# A nanobody against a dioxygenase beta subunit

How can one binder suit both a cluster of positive charges and a stretch of greasy side chains with exposed backbone? That is the problem posed by this site on the beta subunit of an aromatic-ring-hydroxylating dioxygenase from Euzebya, where an arginine-rich helix lies beside a loop and a strand. Every structure and outcome here is a model's prediction, plausible but untested by experiment.

Target sequence: MAVHDFLNHEAELLDAHEYRSWLEMWEDDGIYWVPASDRSADDPDSAINIIYDNRRRIERRVAQLETGLRHAQIPASRLVRTIGTISATASDEGVDVRMAFVLVESRREQHVWSGRVEYALRARDEGFGIRQKKVLLVDPRKPLRTLAFLP

Starting nanobody: QVQLQESGGGLVQAGGSLRLSCAASGRISSTFSMGWFRQAPGKEREFVAAVSWSRGSTYNADSVKGRFTISRDNAKNTVSLQMNSLKPEDTAVYYCAAVDNPLVIDDEYEYWGQGTQVTVSS

Backbone model:
Amino acid sequence: MAVHDFLNHEAELLDAHEYRSWLEMWEDDGIYWVPASDRSADDPDSAINIIYDNRRRIERRVAQLETGLRHAQIPASRLVRTIGTISATASDEGVDVRMAFVLVESRREQHVWSGRVEYALRARDEGFGIRQKKVLLVDPRKPLRTLAFLP
Amino acid sequence: QVQLQESGGGLVQAGGSLRLSCAASGRISSTFSMGWFRQAPGKEREFVAAVSWSRGSTYNADSVKGRFTISRDNAKNTVSLQMNSLKPEDTAVYYCAAVDNPLVIDDEYEYWGQGTQVTVSS
Repeated sequence: MAVHDFLNHEAELLDAHEYRSWLEMWEDDGIYWVPASDRSADDPDSAINIIYDNRRRIERRVAQLETGLRHAQIPASRLVRTIGTISATASDEGVDVRMAFVLVESRREQHVWSGRVEYALRARDEGFGIRQKKVLLVDPRKPLRTLAFLP
Repeated sequence: QVQLQESGGGLVQAGGSLRLSCAASGRISSTFSMGWFRQAPGKEREFVAAVSWSRGSTYNADSVKGRFTISRDNAKNTVSLQMNSLKPEDTAVYYCAAVDNPLVIDDEYEYWGQGTQVTVSS
């Protein structure tokens, strides 16, 4: 299934810290959004966010993560996530996707992160590009820290 | 393109108050957010508070809720942090920061001030 393969590929890239390859999955007008609230957010200006990046800011974040020198990245996180509970609905541009994830991060200690992800995927000649990725964390209290990885 | 200058830091006794101010110069548009971060010796820089330039929406970190109030003055291009009921653990260098983005808590803000020292003695 093309959507599942796309989502599995993204998960593999992020768990491996392969951020340049992950960046290629994004559309030029892509928005990466991680709200810092346990409330559903429809307007990024009405709530605090961990991440709210247009394409330029996604590229900057990737460049900074690739240096490996940010304080929040030391030591590097070891990651594995599982994804599931996937639903996909056709849209004018491609496919809207909802899914759940559970991720184990090991960095000094082991932490569990989980949440739901909403995607707007644009159809390409082959596969998809991400027009919007919105990550709704189960426990957003952690958002008061800079993340050492990308959910 | 945007320059930020903090003022108002200093030495204060526990239980006291200080008001920090941050003057912004350069191009500030309605899509900006501005905020305060702090860094104590040997610790990671942490988010304190932020305000949206257009809507005036604010957010405070849990550690300072009820004690610190962020405010903005769009006409003067300033943001202020009123700090009440100060504790020794509030001792840190406080940085003003700005980003052309909705409110965010990570340290990926684009523009940063030089910092102002706040020291709370017991």

Numbering runs sequentially along each chain, without an antibody numbering scheme. Target residues are identified as such; all others belong to the nanobody. Each variant is compared with its parent, the best design up to that point.

## CDR2 and the far end of CDR3

Problem: Tyr59 in CDR2 packs on target Ile48, and Glu110 in CDR3 forms a salt bridge with target Arg56. Is binding impaired by Tyr59 to Leu with Glu110 to Thr?

Solution: Yes, it is predicted to be impaired, and the parent stays. The model finds no dependable placement for this variant. Losing either the aromatic ring or the charge could be responsible.

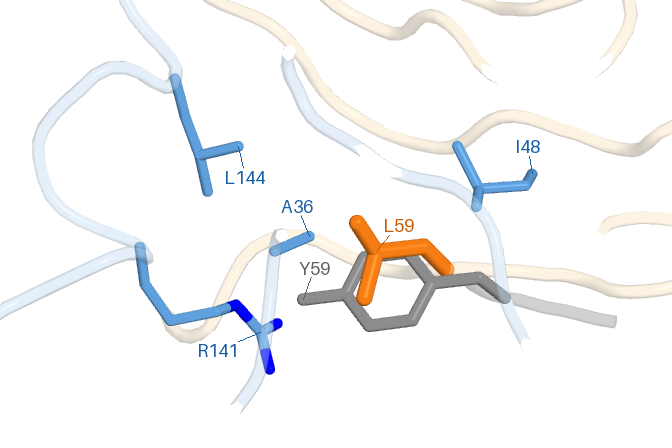
Tyr59 to Leu near target Ile48 and Leu144, with the old side chain gray, the new one orange and target residues blue. Only one of the repeated predictions is pictured each time, with dashes for its possible hydrogen bonds; the text goes by what most predictions agree on, which may be fewer bonds.

Problem: Ser52 in CDR2 grazes target Asp45, while Tyr59 rests on target Ile48. Is Ser52 to Val with Tyr59 to His likely to strengthen binding?

Solution: No, it is predicted to weaken it, and both edits are dropped. The docking is uncertain. Histidine may cover isoleucine less well, or valine may suit an acidic neighbor poorly.

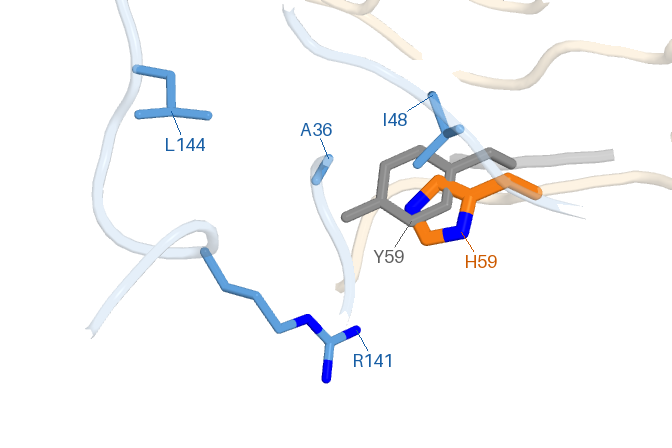
Tyr59 to His, with target Ala36, Ile48, Arg141 and Leu144.

Problem: Tyr109 in CDR3 only brushes target Arg60. Is the Tyr109 to Arg variant worth pursuing for binding?

Solution: No, it is predicted to bind worse. No reliable arrangement emerges, but a positive charge beside the target's arginines plausibly brings repulsion.

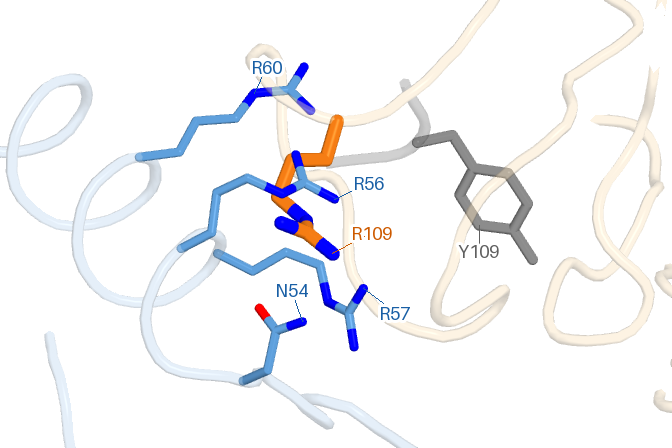
Tyr109 to Arg, laid onto the parent's pose, with target Asn54, Arg56, Arg57 and Arg60.

Problem: Tyr59 lies against target Ile48, and Tyr109 skims target Arg60. What does Tyr59 to Thr with Tyr109 to Gln do to the strength of the complex?

Solution: It weakens the modelled complex, so the starting design remains the parent. Again the binder cannot be placed with confidence. Two aromatic rings disappear together, and their effects cannot be separated.

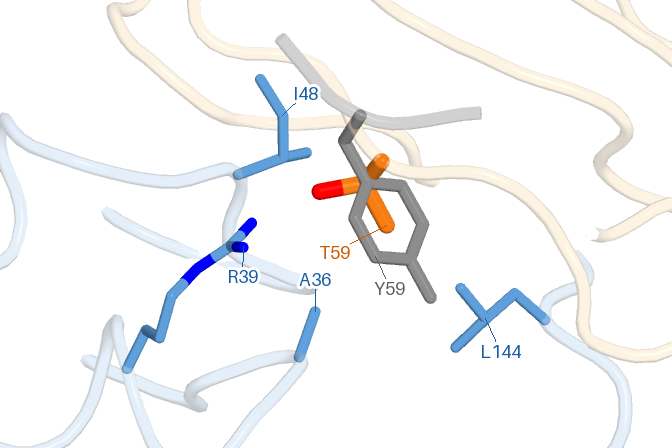
Tyr59 to Thr, with target Ala36, Arg39, Ile48 and Leu144.

## CDR3 along the strand and helix

Problem: Leu103 packs on target Ile48, and its backbone hydrogen-bonds to target Asn49. Is binding impaired by Leu103 to Ile?

Solution: Not at all; predicted binding is enhanced, and Ile103 is carried forward. The backbone bonds persist while the packing on target Ile48 drops out, so the contacts do not explain the gain. Isoleucine's branching near the backbone might favor an extended chain.

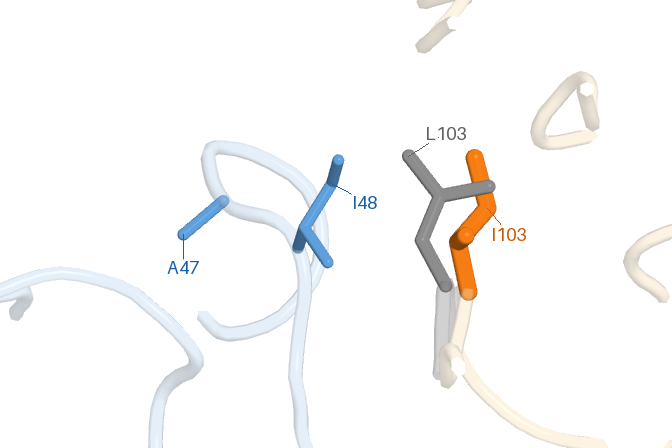
Leu103 to Ile, with target Ala47 and Ile48.

Problem: Val99 in CDR3 makes no lasting contact with the target. Is Val99 to Ile likely to strengthen binding?

Solution: Yes, the model expects so, and this variant becomes the parent. Ile99 packs on target Arg57, probably because its extra carbon brings that side chain within reach. The gain comes despite the loss of Glu110's salt bridge with target Arg56.

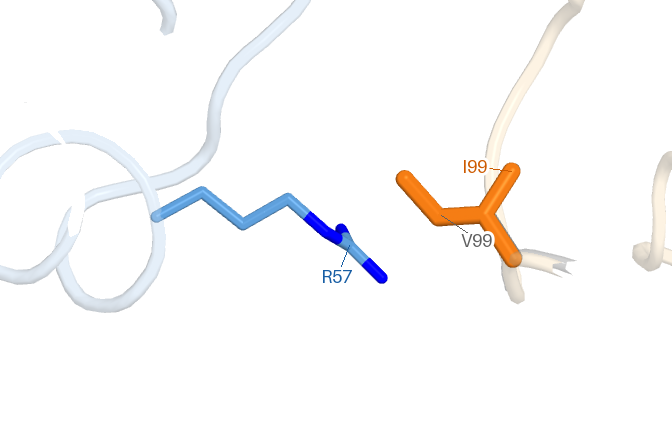
Val99 to Ile, with target Arg57.

Problem: In this parent, Glu108 only grazes target Arg61 and Gln64, and Tyr109 has no steady partner. Is the variant combining Glu108 to Asn and Tyr109 to Trp worth pursuing for binding?

Solution: Yes, it is predicted to bind better, and both edits are kept. Asn108 hydrogen-bonds to target Arg60 and the backbone of target Arg57, and packs on target Arg61. Trp109 just brushes target Arg60. The short amide seems to fit the helix well, though this pair alone cannot assign the credit.

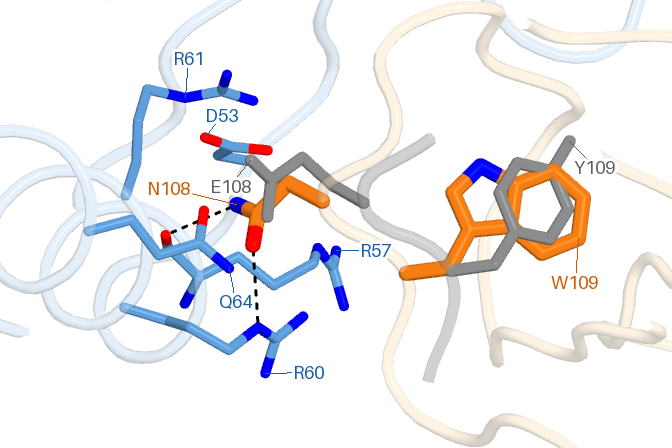
Glu108 to Asn and Tyr109 to Trp, with target Asp53, Arg57, Arg60, Arg61 and Gln64.

Problem: Val104 packs on target Asn49, Ile51 and Tyr52, and Glu110 again pairs with target Arg56 in the parent's model. What does Val104 to Thr with Glu110 to Asp do to the strength of the complex?

Solution: It strengthens the predicted complex, and both edits carry forward. Thr104 adds packing on target Ile50, while Asp110 forms salt bridges with target Arg56, Arg57 and Arg60. Nearby, Asn108 gains a hydrogen bond to target Asp53, and Asn101 loses its bonds to target Tyr52 and Arg57. Closer strand packing, a better-centered charge or both could account for the improvement.

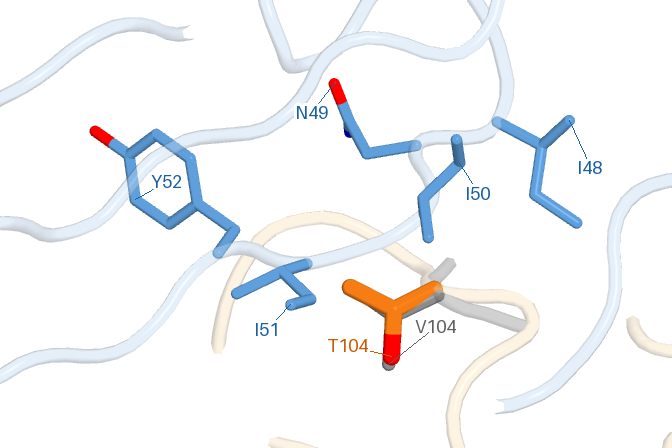
Val104 to Thr, with target Ile48, Asn49, Ile50, Ile51 and Tyr52.

Problem: Thr104 lies along the target from Asn49 to Tyr52. Is binding impaired by Thr104 to Gln?

Solution: Yes, the model has it impaired, so threonine stays. Gln104 hydrogen-bonds to the backbone of target Tyr52 but gives up packing on that residue and target Ile50. Asp106 also loses target Ile51, and Asn108 loses target Asp53. A long side chain probably fits here less snugly than a compact, branched one.

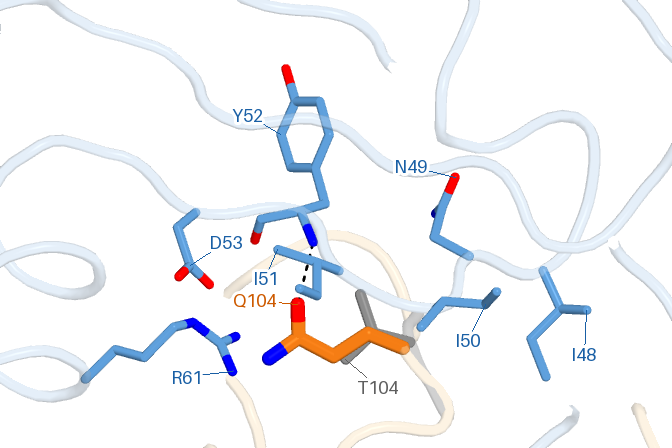
Thr104 to Gln, with target Ile48 through Asp53 and Arg61.

Problem: Ile103 now packs on target Ile48 as well as bonding through its backbone to target Asn49. Is Ile103 to Leu likely to strengthen binding?

Solution: No, it is predicted to be about neutral, and the parent is retained. Leucine makes the same contacts. Isoleucine's earlier advantage evidently need not hold once its neighbors change.

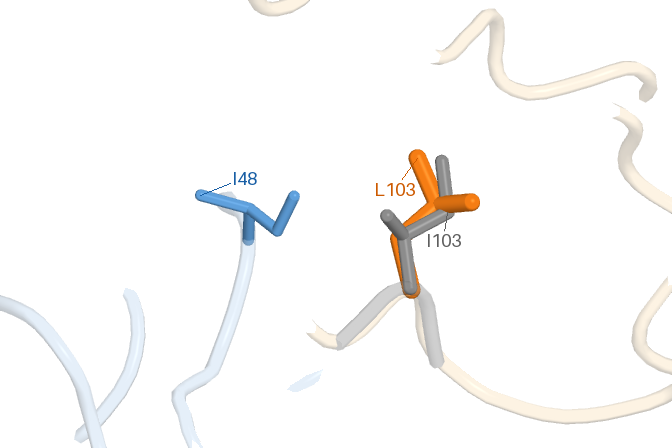
Ile103 to Leu, with target Ile48.

Problem: Asn101 packs on target Tyr52 and Arg57. Is the Asn101 to Gly variant worth pursuing for binding?

Solution: Yes, its computed binding is better, and it becomes the parent. Gly101 has no steady target contact. Elsewhere, Tyr59 gains a hydrogen bond to the backbone of target Ala47, and Asn108 loses a backbone bond to target Arg60. The contacts give no clear explanation; glycine may let the loop settle with less strain.

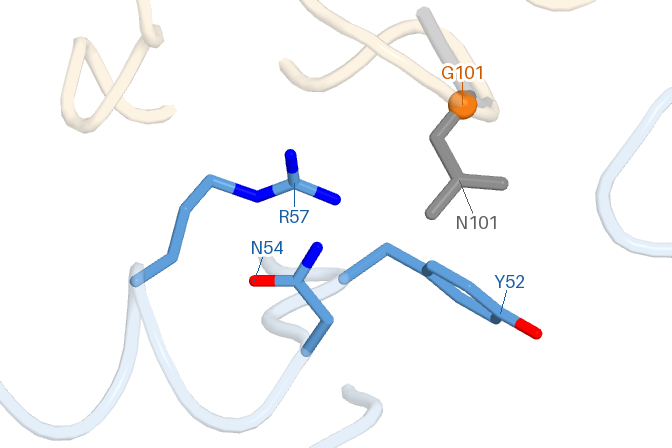
Asn101 to Gly, with target Tyr52, Asn54 and Arg57.

## Across the three binding loops

Problem: Tyr59 packs on target Ala47 and Ile48 and hydrogen-bonds to the backbone of target Ser46 and Ala47. Asp106 pairs backbones with target Ile50, packs on target Ile51 and forms a salt bridge with target Arg61. What does Tyr59 to Arg with Asp106 to Tyr do to the strength of the complex?

Solution: It greatly weakens the predicted complex, and neither edit is kept. Arg59 retains target Ser46 and Ile48 but loses target Ala47. Tyr106 reaches target Leu144 through Leu147, abandoning the salt bridge and backbone pairing. The new contacts apparently cannot replace the old, though either edit may contribute.

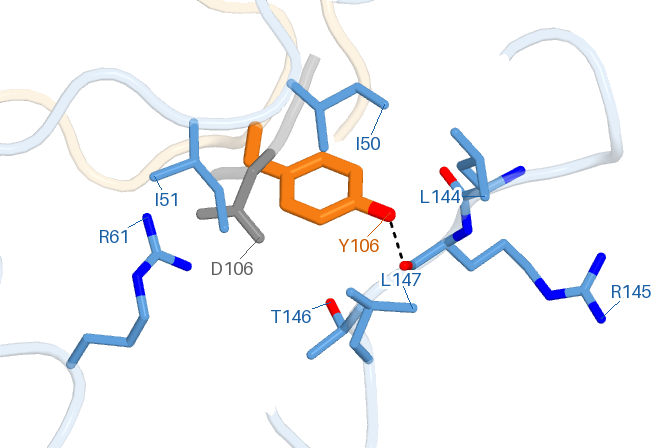
Asp106 to Tyr, with target Ile50, Ile51, Arg61 and Leu144 through Leu147.

Problem: Ser29 in CDR1 has no regular contact with the target. Is binding impaired by Ser29 to Phe?

Solution: No, predicted binding is preserved, with no gain to carry forward. Phe29 does not engage the target either, which probably explains the indifference.

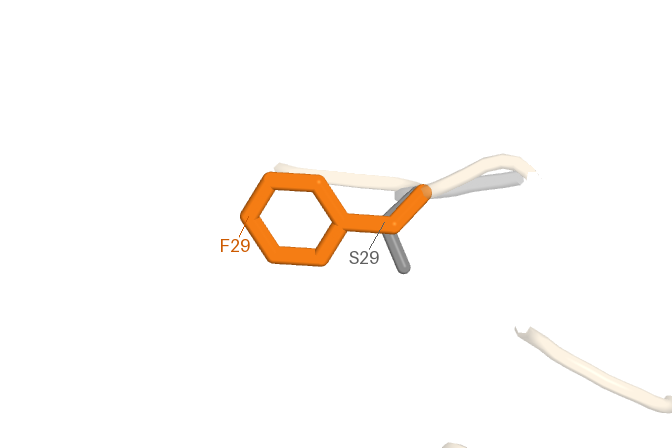
Ser29 to Phe, with no target residue close enough to draw.

Problem: Ile103 still touches target Ile48 and Asn49. With Gly101 in place, is Ile103 to Leu likely to strengthen binding?

Solution: No, it again looks neutral in the model, and isoleucine stays. The packing and backbone bonds survive, suggesting that either side chain serves in this setting.

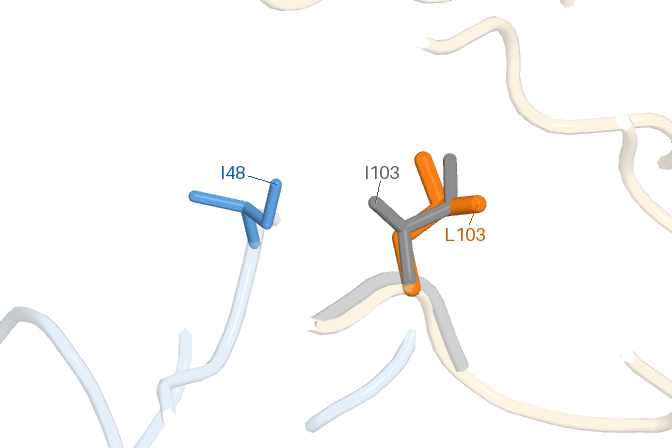
Ile103 to Leu, shown beside target Ile48.

Problem: Asn108 hydrogen-bonds to target Asp53, Arg60 and the backbone of Arg57, and packs on target Arg61. Is the Asn108 to Ser variant worth pursuing for binding?

Solution: No, it is expected to bind worse. Ser108 makes only a hydrogen bond to target Arg61. A small hydroxyl probably cannot span the partners that the amide links.

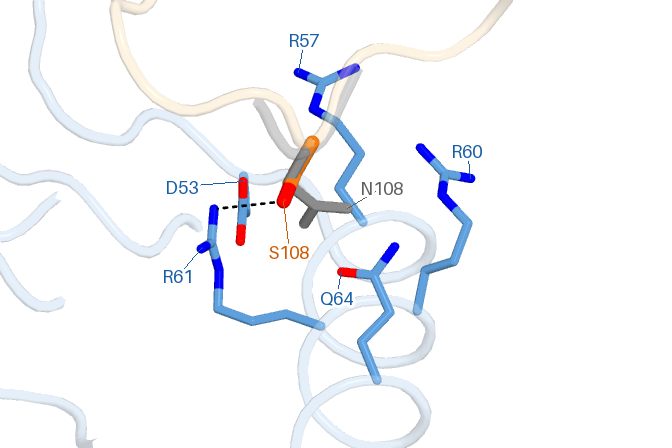
Asn108 to Ser, with target Asp53, Arg57, Arg60, Arg61 and Gln64.

Problem: Asp106 holds target Ile50, Ile51 and Arg61, while Asn108 links target Asp53 to the helix. What does Asp106 to Trp with Asn108 to Asp do to the strength of the complex?

Solution: It sharply weakens the modelled complex, and the parent stands. Trp106 packs on target Ile50, Ile51 and Arg145 through Leu147, but loses the salt bridge and its backbone pairing with target Ile50. Asp108 takes up a salt bridge with target Arg61 and forfeits asparagine's hydrogen bonds. Either loss could matter.

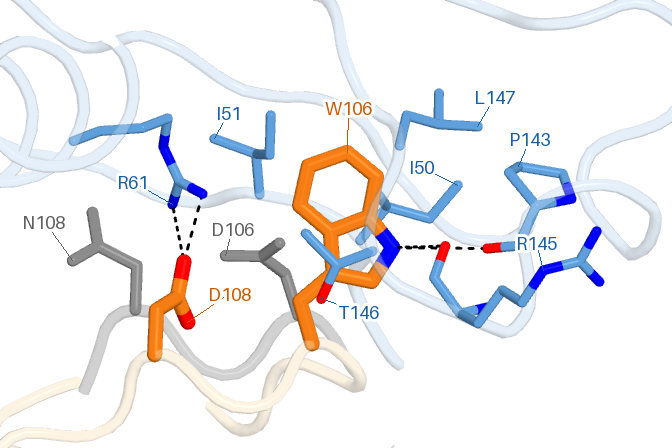
Asp106 to Trp and Asn108 to Asp, with target residues including Ile50, Ile51, Arg61 and Arg145.

Problem: Asn108 contacts target Asp53, Arg57, Arg60 and Arg61. Is binding impaired by Asn108 to Glu?

Solution: Yes, severely, according to the model, so asparagine stays. Glu108 forms a salt bridge with target Arg60 and still packs on target Arg61, but the bonds to target Asp53 and the Arg57 backbone vanish. A carboxylate cannot donate hydrogen bonds as an amide does, and it may also be repelled by target Asp53.

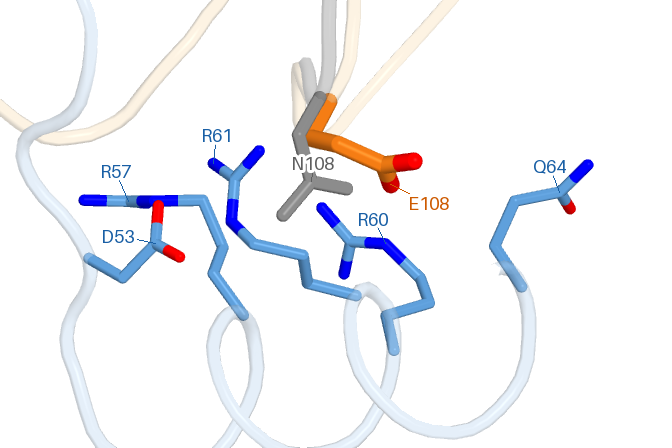
Asn108 to Glu, with target Asp53, Arg57, Arg60, Arg61 and Gln64.

## What this target wants from a binder

The best design is the Asn101 to Gly variant, which also carries Ile99, Ile103, Thr104, Asn108, Trp109 and Asp110. It is predicted to bind far better than the start, with a confidently modelled interface.

Best design: QVQLQESGGGLVQAGGSLRLSCAASGRISSTFSMGWFRQAPGKEREFVAAVSWSRGSTYNADSVKGRFTISRDNAKNTVSLQMNSLKPEDTAVYYCAAIDGPITIDDNWDYWGQGTQVTVSS

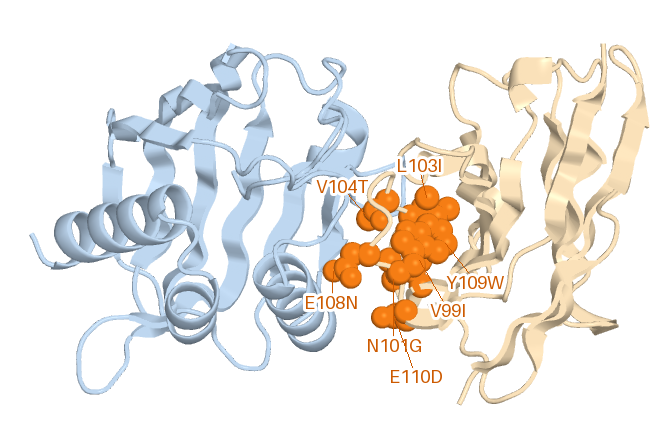
The whole final complex, with the target pale blue, the binder pale orange and side chains that differ from the start as orange spheres.

The predictions favor a CDR3 that pairs its backbone with target Asn49 and Ile50 through positions 103, 105 and 106. They favor isoleucine or leucine at 103, compact threonine at 104 and glycine at 101. Tyr59 covers the neighboring target loop, and every variant replacing it fares worse, although each carries a second edit. Arg55's salt bridge with target Asp43 is present at both start and finish but is untested.

Against the helix, the favored design packs Ile99 on target Arg57 and sets Asp106 and Asp110 against the arginines. Position 108 is best served by a neutral amide that can both donate and accept hydrogen bonds, so positive surroundings do not call for an acid everywhere.

The predictions argue against arginine at 109, glutamine at 104, and serine or glutamate at 108. With less certainty, because those edits come in pairs, they also discourage aspartate at 108 and bulky aromatics at 106.